# Side-chain swaps in a minibinder against dephospho-CoA kinase

The binder covers a mostly helical surface of dephospho-CoA kinase from an Oscillospiraceae bacterium, comprising an aromatic patch, a hydrophobic recess with charged edges, and an alanine-rich helix bearing basic residues. All structures, and the outcomes judged from their interfaces, are computed rather than measured.

Target sequence: MAIVIGLTGGTGTGKSTVSAYLQTKAAQIIDADRIARKLTEPGSSASAAIINAFPSVALPDGSFDRKALGALVFSDFGARDRLNSLVHPAVLQEIKRQLSASQASLVVVDAPLLFECGLDSLCHVTIGIIADRARRLERITARDALSPAAASARIKAQPEDDFYRSRCDYILENNTDTNDLYQKIDVILKELAP

Starting 87-residue binder: MDESDDEKVEALIKFFEKFSEENGGDPNFFENFVEALRKKYSLEIIKLIIEVLLNYVGDKLEFFFDNDEEIIEYFAKELEKELKKNE

The predicted pose of the binder on its target:
Amino acid sequence: MAIVIGLTGGTGTGKSTVSAYLQTKAAQIIDADRIARKLTEPGSSASAAIINAFPSVALPDGSFDRKALGALVFSDFGARDRLNSLVHPAVLQEIKRQLSASQASLVVVDAPLLFECGLDSLCHVTIGIIADRARRLERITARDALSPAAASARIKAQPEDDFYRSRCDYILENNTDTNDLYQKIDVILKELAP
Amino acid sequence: MDESDDEKVEALIKFFEKFSEENGGDPNFFENFVEALRKKYSLEIIKLIIEVLLNYVGDKLEFFFDNDEEIIEYFAKELEKELKKNE
Repeated sequence: MAIVIGLTGGTGTGKSTVSAYLQTKAAQIIDADRIARKLTEPGSSASAAIINAFPSVALPDGSFDRKALGALVFSDFGARDRLNSLVHPAVLQEIKRQLSASQASLVVVDAPLLFECGLDSLCHVTIGIIADRARRLERITARDALSPAAASARIKAQPEDDFYRSRCDYILENNTDTNDLYQKIDVILKELAP
Repeated sequence: MDESDDEKVEALIKFFEKFSEENGGDPNFFENFVEALRKKYSLEIIKLIIEVLLNYVGDKLEFFFDNDEEIIEYFAKELEKELKKNE
């Protein structure tokens, strides 16, 4: 029976570095964002539900206009919530399917919106990655080629550290070099070992 | 980034959220939003403002918007159309 780790954290905290390191420890990584994007592409299994909820984005061929959907959800908070309400259950069901099919002894559900989607309900243990705001800004601007203002906006859209501290079983503070982060991960893995 | 710039981003987000609450669902939302910004900001600043807000909204809908070049290009074209109306 697999141990299922829920891994979450905001942009610039180093969640991808943690995920990659866990993969070197033979973990299977289930990327929730990739699943959600695939489920919501035009022509996907969710296309009919999206068109039913947002008829104005429908195209004659039975698909939907991704740009029109984007414009609608940019301007309408209710549309954003409604789209999330369609997507979140579909992601949860697909991850359940992949967990049931997995033969790995360690599985990581990598999800920035772990709790918001209810994906924590599938996990035996949750790990939140946090980092100082200044560190996150530096990483986002350098790595993602974003202006400091755009990087700040991404951080402000995400939960503060207390959200993760109050919900996760473990917290990894990633304010130093990568080797320190790996050592902290190793401690957690040792604690999870039977 | 200095604290003044961060405070400006926070103020912009609050303005956008209030504008969206009052004007959401309007088919002319983007046009009206750009017009409101034009009363106060230069064209170059408005372009930066739209970039900032796309990153804010995209992060709340990470599956759909985050770093999506098609959506960003769409909004860039809509902004250009609105700016040309004033030439």

Each candidate modifies the running best, initially the starting binder. Swapped residues are the binder's, and the partners they contact are the target's.

(1) The candidate swaps methionine 1 to leucine, glutamate 17 to tyrosine, glutamate 62 to aspartate and aspartate 68 to proline. Met1 touches Pro148 and Ser152, Glu17 Phe77, and Glu62 Pro112, while Asp68 pairs with target Arg66. It is expected to be a weaker binder and is dropped. Pro68 loses that salt bridge, a possible cause, and Asp62 remains near the like-charged Asp33.

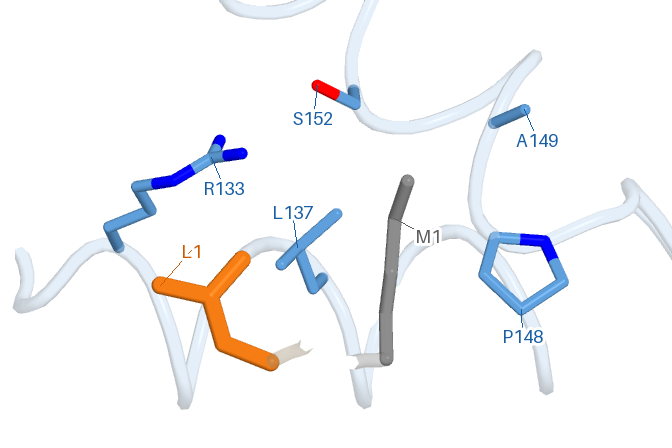
Methionine 1 to leucine near Leu137 and Pro148, with the old side chain gray, the new orange and target residues blue. Dashes in these pictures mark polar contacts in a single prediction; a bond that most other predictions lack is treated as absent in the text.

(2) Leucine 54 to valine, asparagine 55 to isoleucine, lysine 60 to glutamine and phenylalanine 64 to tryptophan alter contacts with Phe74, Arg154, Ala157 and the recess around Leu83, respectively. Predicted binding is about the same, so the running best stays. Gln60 hydrogen-bonds to Arg80 and Asn84 while Trp64 retains only Leu69, so gains and losses may cancel.

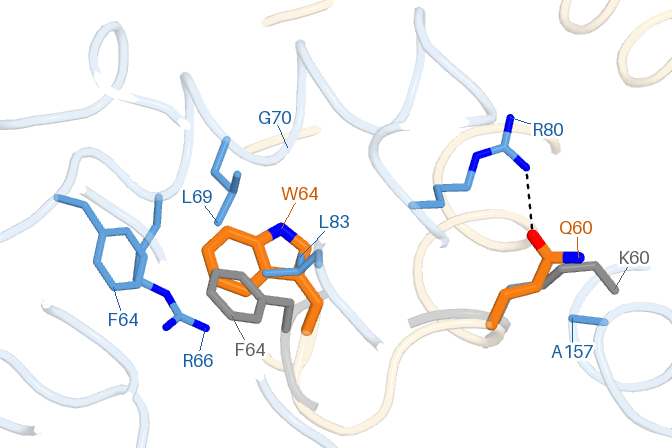
Phenylalanine 64 to tryptophan and lysine 60 to glutamine, with target Leu69, Arg80 and Ala157.

(3) The swaps are phenylalanine 30 to methionine, leucine 61 to methionine, phenylalanine 64 to leucine and aspartate 66 to arginine. Phe30 has no steady partner, Leu61 touches Val73 and Arg80, binder Phe64 occupies the recess, and Asp66 pairs with Arg154. Expected to be a stronger binder, this becomes the running best. Met30 reaches Phe74, Met61 meets Gly70, and Leu64 stays in the recess. Binder Arg66 pairs with Asp33 and lies against Pro112, a plausible gain, though no swap is isolated.

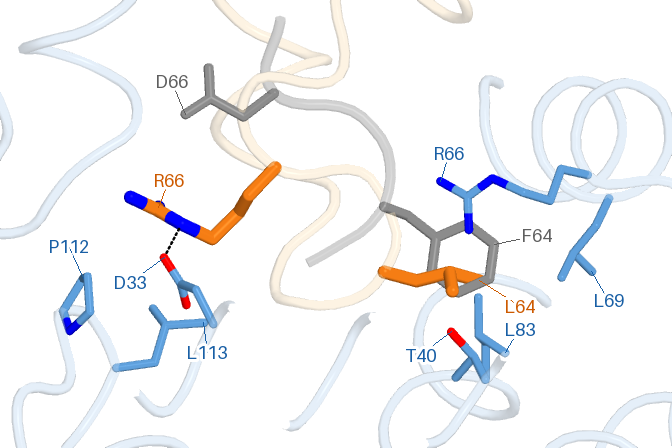
Phenylalanine 64 to leucine and aspartate 66 to arginine, with target Asp33, Leu83 and Pro112.

(4) Aspartate 6 to asparagine accompanies phenylalanine 16 to tyrosine and phenylalanine 29 to leucine. Asp6 pairs with Arg133 and Lys156, and both phenylalanines touch Phe74. A weaker binder is expected, and the swaps are discarded. Neutral Asn6 forms neither salt bridge, Tyr16 only grazes Phe74 and Leu29 leaves it; each could contribute.

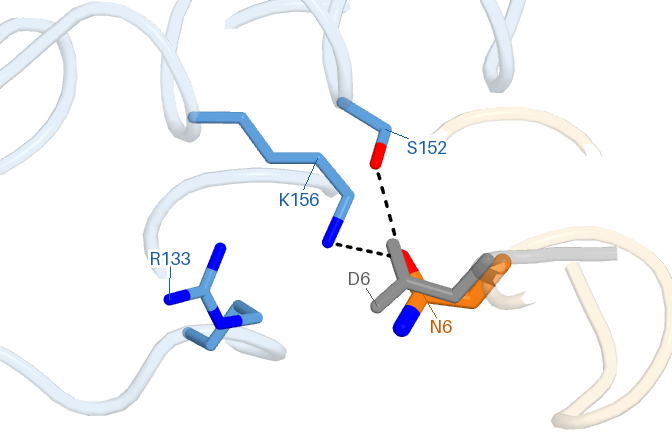
Aspartate 6 to asparagine, with target Arg133, Ser152 and Lys156.

(5) This candidate combines aspartate 6 to glutamate, serine 20 to glycine, tyrosine 56 to phenylalanine and leucine 64 to phenylalanine. Their respective partners include Arg133, Phe77, Ala153 and Leu83. It is expected to bind more weakly and is set aside. Gly20 loses Phe77 while the others keep their partners. Glycine may also destabilize the binder's first helix.

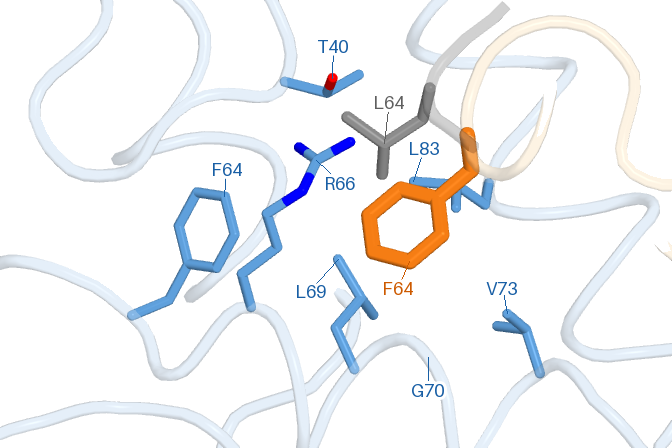
Leucine 64 to phenylalanine, with target Thr40, Leu69 and Leu83.

(6) Methionine 1 to phenylalanine, phenylalanine 29 to glutamine and leucine 64 to phenylalanine replace residues resting on Pro148, Phe74 and Leu83, respectively. The prediction is a weaker binder, which is not kept. Gln29 hydrogen-bonds to the Ser75 backbone but leaves Phe74, suggesting that a polar contact substitutes poorly for ring packing.

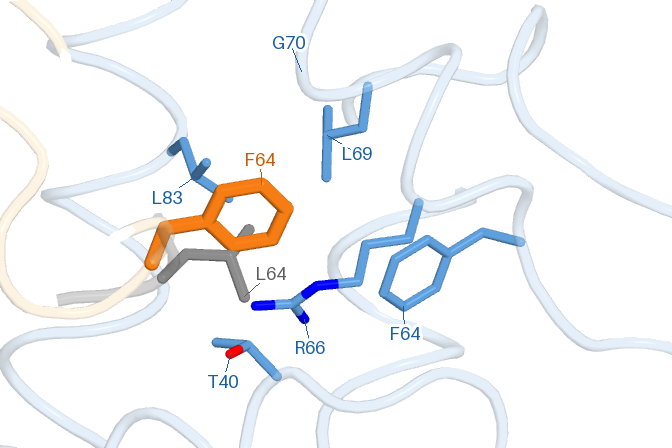
Leucine 64 to phenylalanine, with target Phe64, Arg66 and Leu83.

(7) Phenylalanine 16 to methionine and glutamate 17 to arginine join glycine 24 to tyrosine. Phe16 touches Phe74, Glu17 touches Phe77, and Gly24 skims Ser75 and Asp76. Weaker binding is expected, and the running best stands. Tyr24 reaches Asp76, but Met16 and Arg17 disengage, probably leaving the aromatic patch less covered.

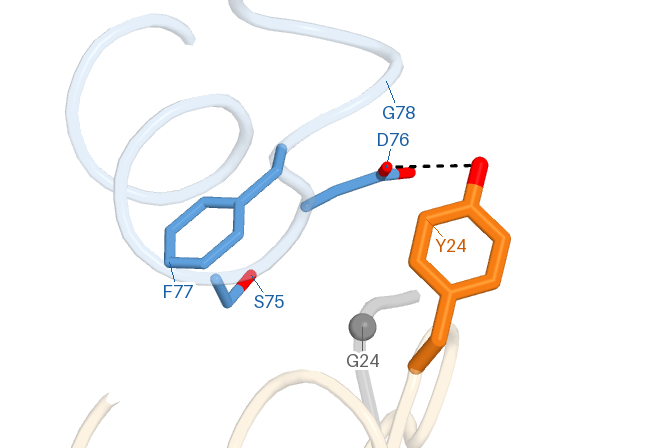
Glycine 24 to tyrosine, with target Ser75, Asp76 and Phe77.

(8) Phenylalanine 75 to isoleucine changes a fourth-helix residue touching Gly70, Ala71 and Phe74. The candidate is expected to be a stronger binder and is carried forward. Ile75 keeps Ala71 and Phe74, binder Glu70 gains a salt bridge to Lys67, and binder Gly25 forms a backbone hydrogen bond with Ser75. The smaller side chain may let the surfaces settle closer.

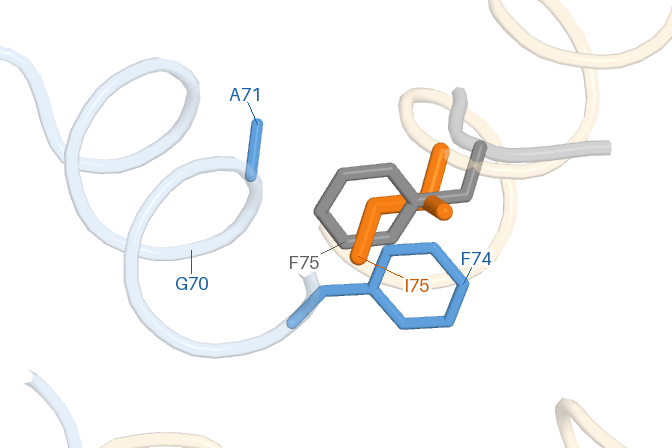
Phenylalanine 75 to isoleucine, with target Gly70, Ala71 and Phe74.

(9) Aspartate 6 to serine, leucine 64 to alanine, glutamate 70 to histidine and leucine 79 to arginine alter contacts with Arg133, Leu83, Lys67 and Phe74, respectively. A much weaker binder is expected, and it is dropped. All four contacts disappear, so the cost probably combines two lost salt bridges with reduced hydrophobic packing.

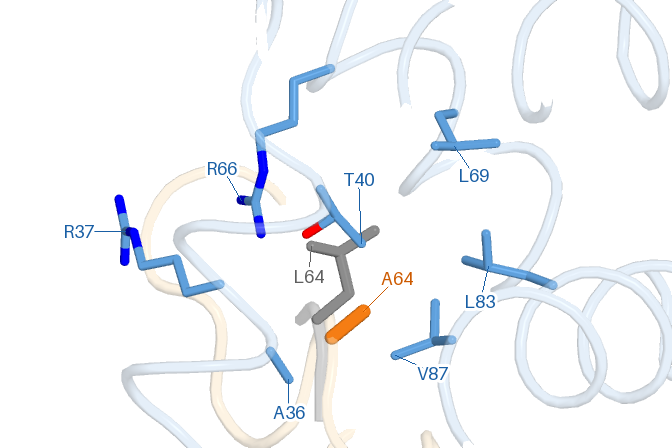
Leucine 64 to alanine, with target Thr40, Arg66 and Leu83.

(10) Glutamate 70 to tryptophan replaces the acid paired with Lys67. Predicted binding is far weaker, so Glu70 stays. Trp70 merely brushes Lys67, and binder Gly25 and Phe29 lose their holds on Ser75 and Phe74, respectively. The charge pair may help seat this whole region.

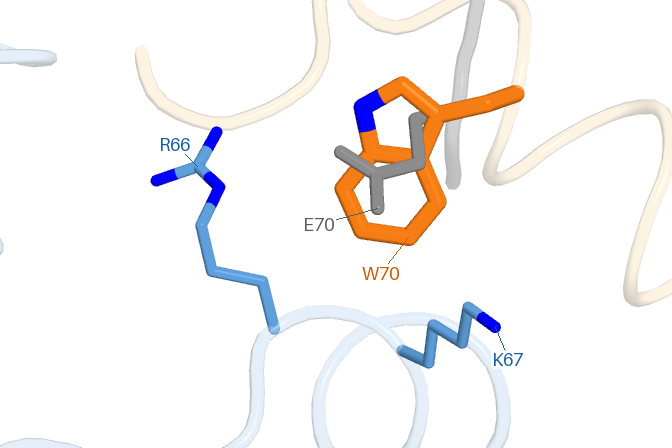
Glutamate 70 to tryptophan, with target Arg66 and Lys67.

(11) Phenylalanine 65 to leucine changes a loop residue lying against target Arg66, Leu69, Gly70 and Val73. An equally strong binder is expected, or nearly so, and the swap is not adopted. Leu65 shifts to Leu83 and binder Asp68 gains a salt bridge to Arg37, perhaps compensating for the ring.

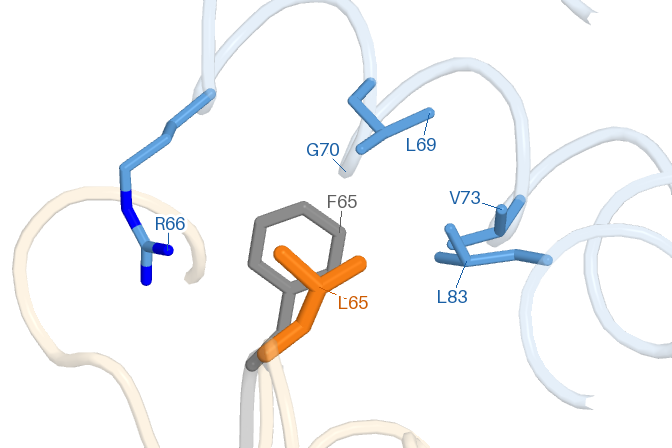
Phenylalanine 65 to leucine, with target Leu69, Val73 and Leu83.

(12) Phenylalanine 29 to methionine alters a second-helix contact with Phe74 and Ser75. This is expected to be a weaker binder, so Phe29 remains. Met29 keeps only Ser75, and the backbone bond from binder Gly25 moves to Asp76. A flexible hydrophobic chain apparently cannot replace the ring against Phe74.

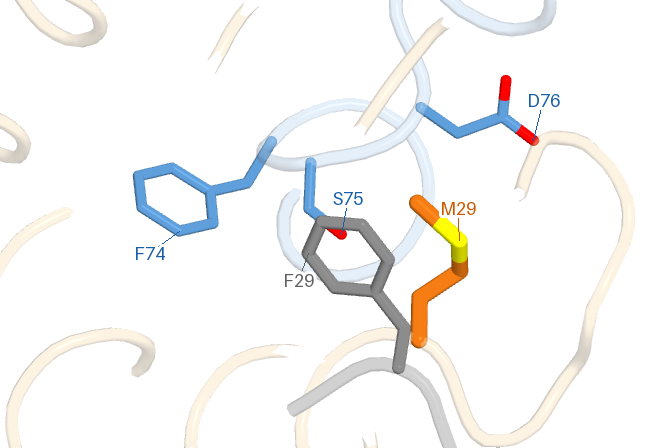
Phenylalanine 29 to methionine, with target Phe74, Ser75 and Asp76.

(13) The swaps are aspartate 6 to glutamate, aspartate 59 to alanine, phenylalanine 63 to leucine and leucine 64 to alanine. Asp6 pairs with Arg133, Asp59 hydrogen-bonds to Gln158, and the other two occupy the recess. Expected binding hardly changes, and the running best stays. Glu6 adds a salt bridge to Lys156, possibly offsetting the lost Gln158 bond and sparser packing in the recess.

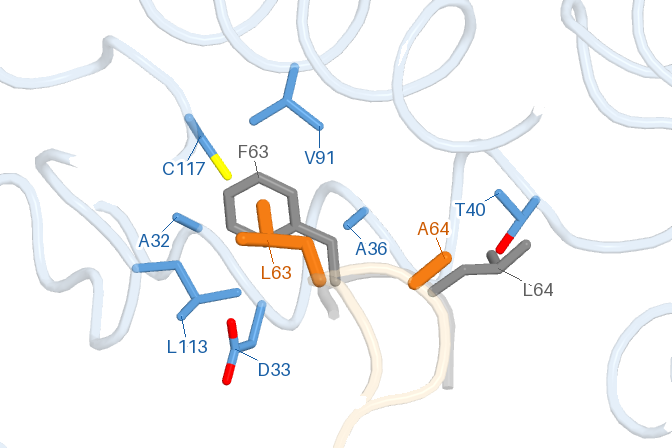
Phenylalanine 63 to leucine and leucine 64 to alanine, with target Ala36, Thr40 and Leu113.

(14) Phenylalanine 16 to tyrosine comes with glutamate 62 to glycine and phenylalanine 63 to leucine. Phe16 touches Phe74, Glu62 hydrogen-bonds to Asn84 and His88, and Phe63 sits against Val91, Leu113 and their neighbors. A stronger binder is expected, making this the running best. Tyr16 hydrogen-bonds to the Phe74 backbone and reaches Phe77, while Leu63 stays in the recess. Gly62 gives up both bonds but may relax the loop; the contributions cannot be separated.

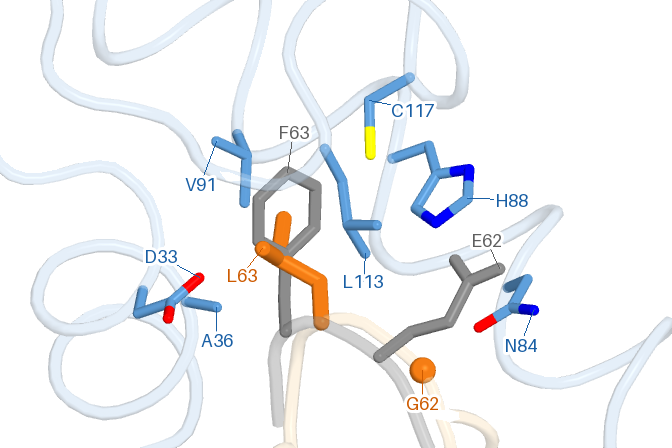
Phenylalanine 63 to leucine and glutamate 62 to glycine, with target Asn84, His88 and Leu113.

(15) The candidate swaps phenylalanine 29 to isoleucine, tyrosine 56 to phenylalanine and asparagine 67 to leucine. Phe29 touches Phe74 and Ser75, Tyr56 covers Ala153, Lys156 and Ala157, and Asn67 grazes Arg37 and Arg154. Expected to be a far weaker binder, it is discarded. Leu67 meets Arg154, but Phe56 loses Ala153, and binder Ile29 and Tyr16 no longer pack against Phe74, a likely part of the cost.

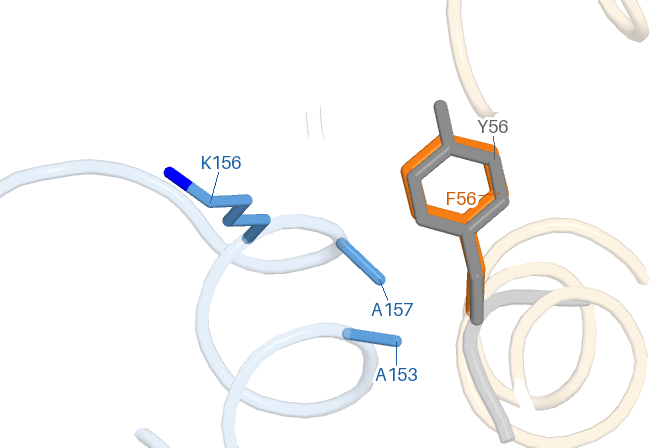
Tyrosine 56 to phenylalanine, with target Ala153, Lys156 and Ala157.

(16) Lysine 60 to glutamine changes a third-helix residue hydrogen-bonded to the Ala157 backbone. Predicted strength is similar, and Lys60 stays. Gln60 preserves that bond and adds a backbone bond to Arg80, suggesting that the positive charge is dispensable.

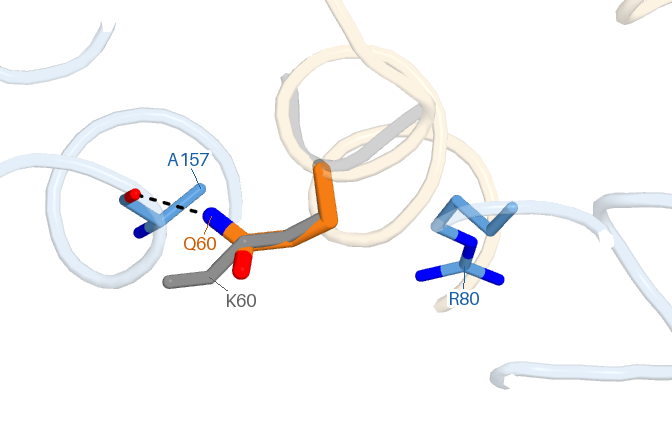
Lysine 60 to glutamine, with target Arg80 and Ala157.

(17) Aspartate 6 to glutamate, aspartate 59 to tryptophan, leucine 64 to valine and arginine 66 to methionine replace partners of Arg133, Gln158, Leu83 and Asp33, respectively. A comparable binder is expected, leaving the running best unchanged. Met66 loses the Asp33 salt bridge but keeps Pro112 and Leu113. New contacts from Glu6 to Lys156 and Trp59 to Pro112 may compensate.

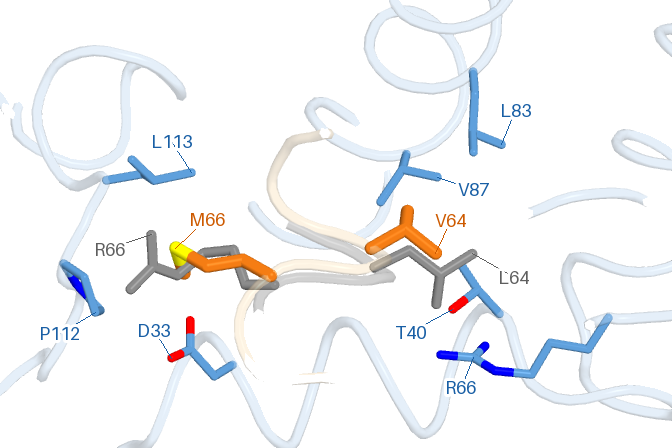
Leucine 64 to valine and arginine 66 to methionine, with target Asp33, Leu83 and Pro112.

(18) Glutamate 10 to phenylalanine joins leucine 54 to phenylalanine and arginine 66 to serine. Glu10 pairs with Lys156, Leu54 touches Phe74, and binder Arg66 engages Asp33, Arg37, Pro112 and Leu113. The candidate is expected to be a much weaker binder and is dropped. Both phenylalanines retain those partners, but Phe10 forms no salt bridge and Ser66 has no steady contact, which together probably explain much of the decline.

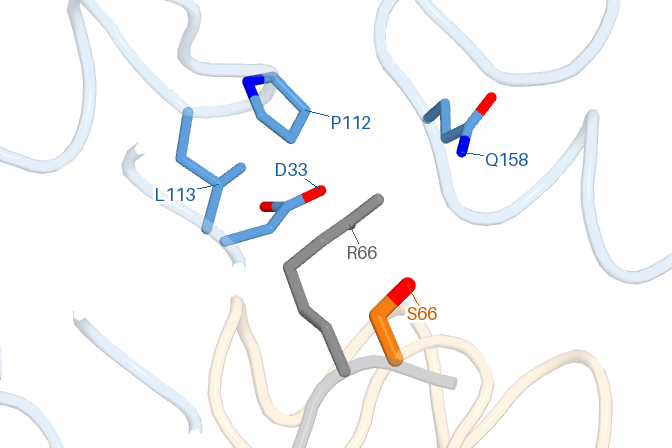
Arginine 66 to serine, with target Asp33, Pro112 and Leu113.

The overall best is candidate 14, which also carries the swaps from candidates 3 and 8. It is expected to be a far stronger binder than the start, and its interface is predicted with confidence.

Final sequence: MDESDDEKVEALIKFYEKFSEENGGDPNFMENFVEALRKKYSLEIIKLIIEVLLNYVGDKMGLLFRNDEEIIEYIAKELEKELKKNE

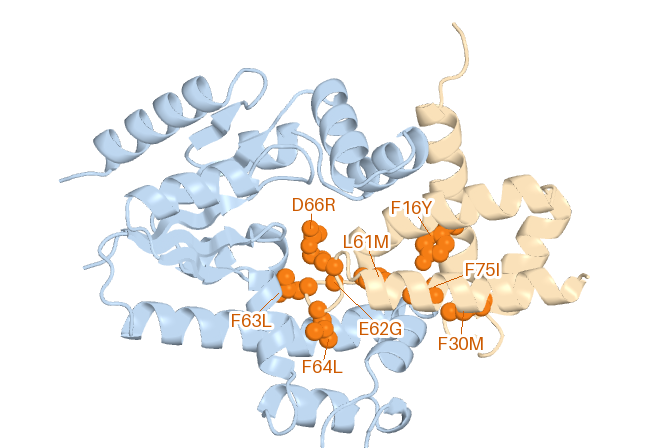
The final complex, with the target pale blue, the binder pale orange and side chains that differ from the start as orange spheres.

The predictions favor surrounding target Phe74 with aromatic residues at binder positions 16 and 29 and nonpolar side chains at 30, 54, 61, 75 and 79. In the recess they favor hydrophobic residues at binder positions 63 to 65, where leucine appears sufficient. Binder Val9 and Tyr56 cover the alanine-rich helix. Acids at binder positions 6, 10 and 70 suit target Arg133, Lys156 and Lys67, while position 66 appears to need a long side chain reaching Pro112 and Leu113, with arginine also pairing with Asp33.

Single swaps argue most directly against replacing binder Phe29 or Glu70. Combined swaps suggest also avoiding a neutral residue at binder position 6, phenylalanine at 56 or 64, and a short side chain at 66.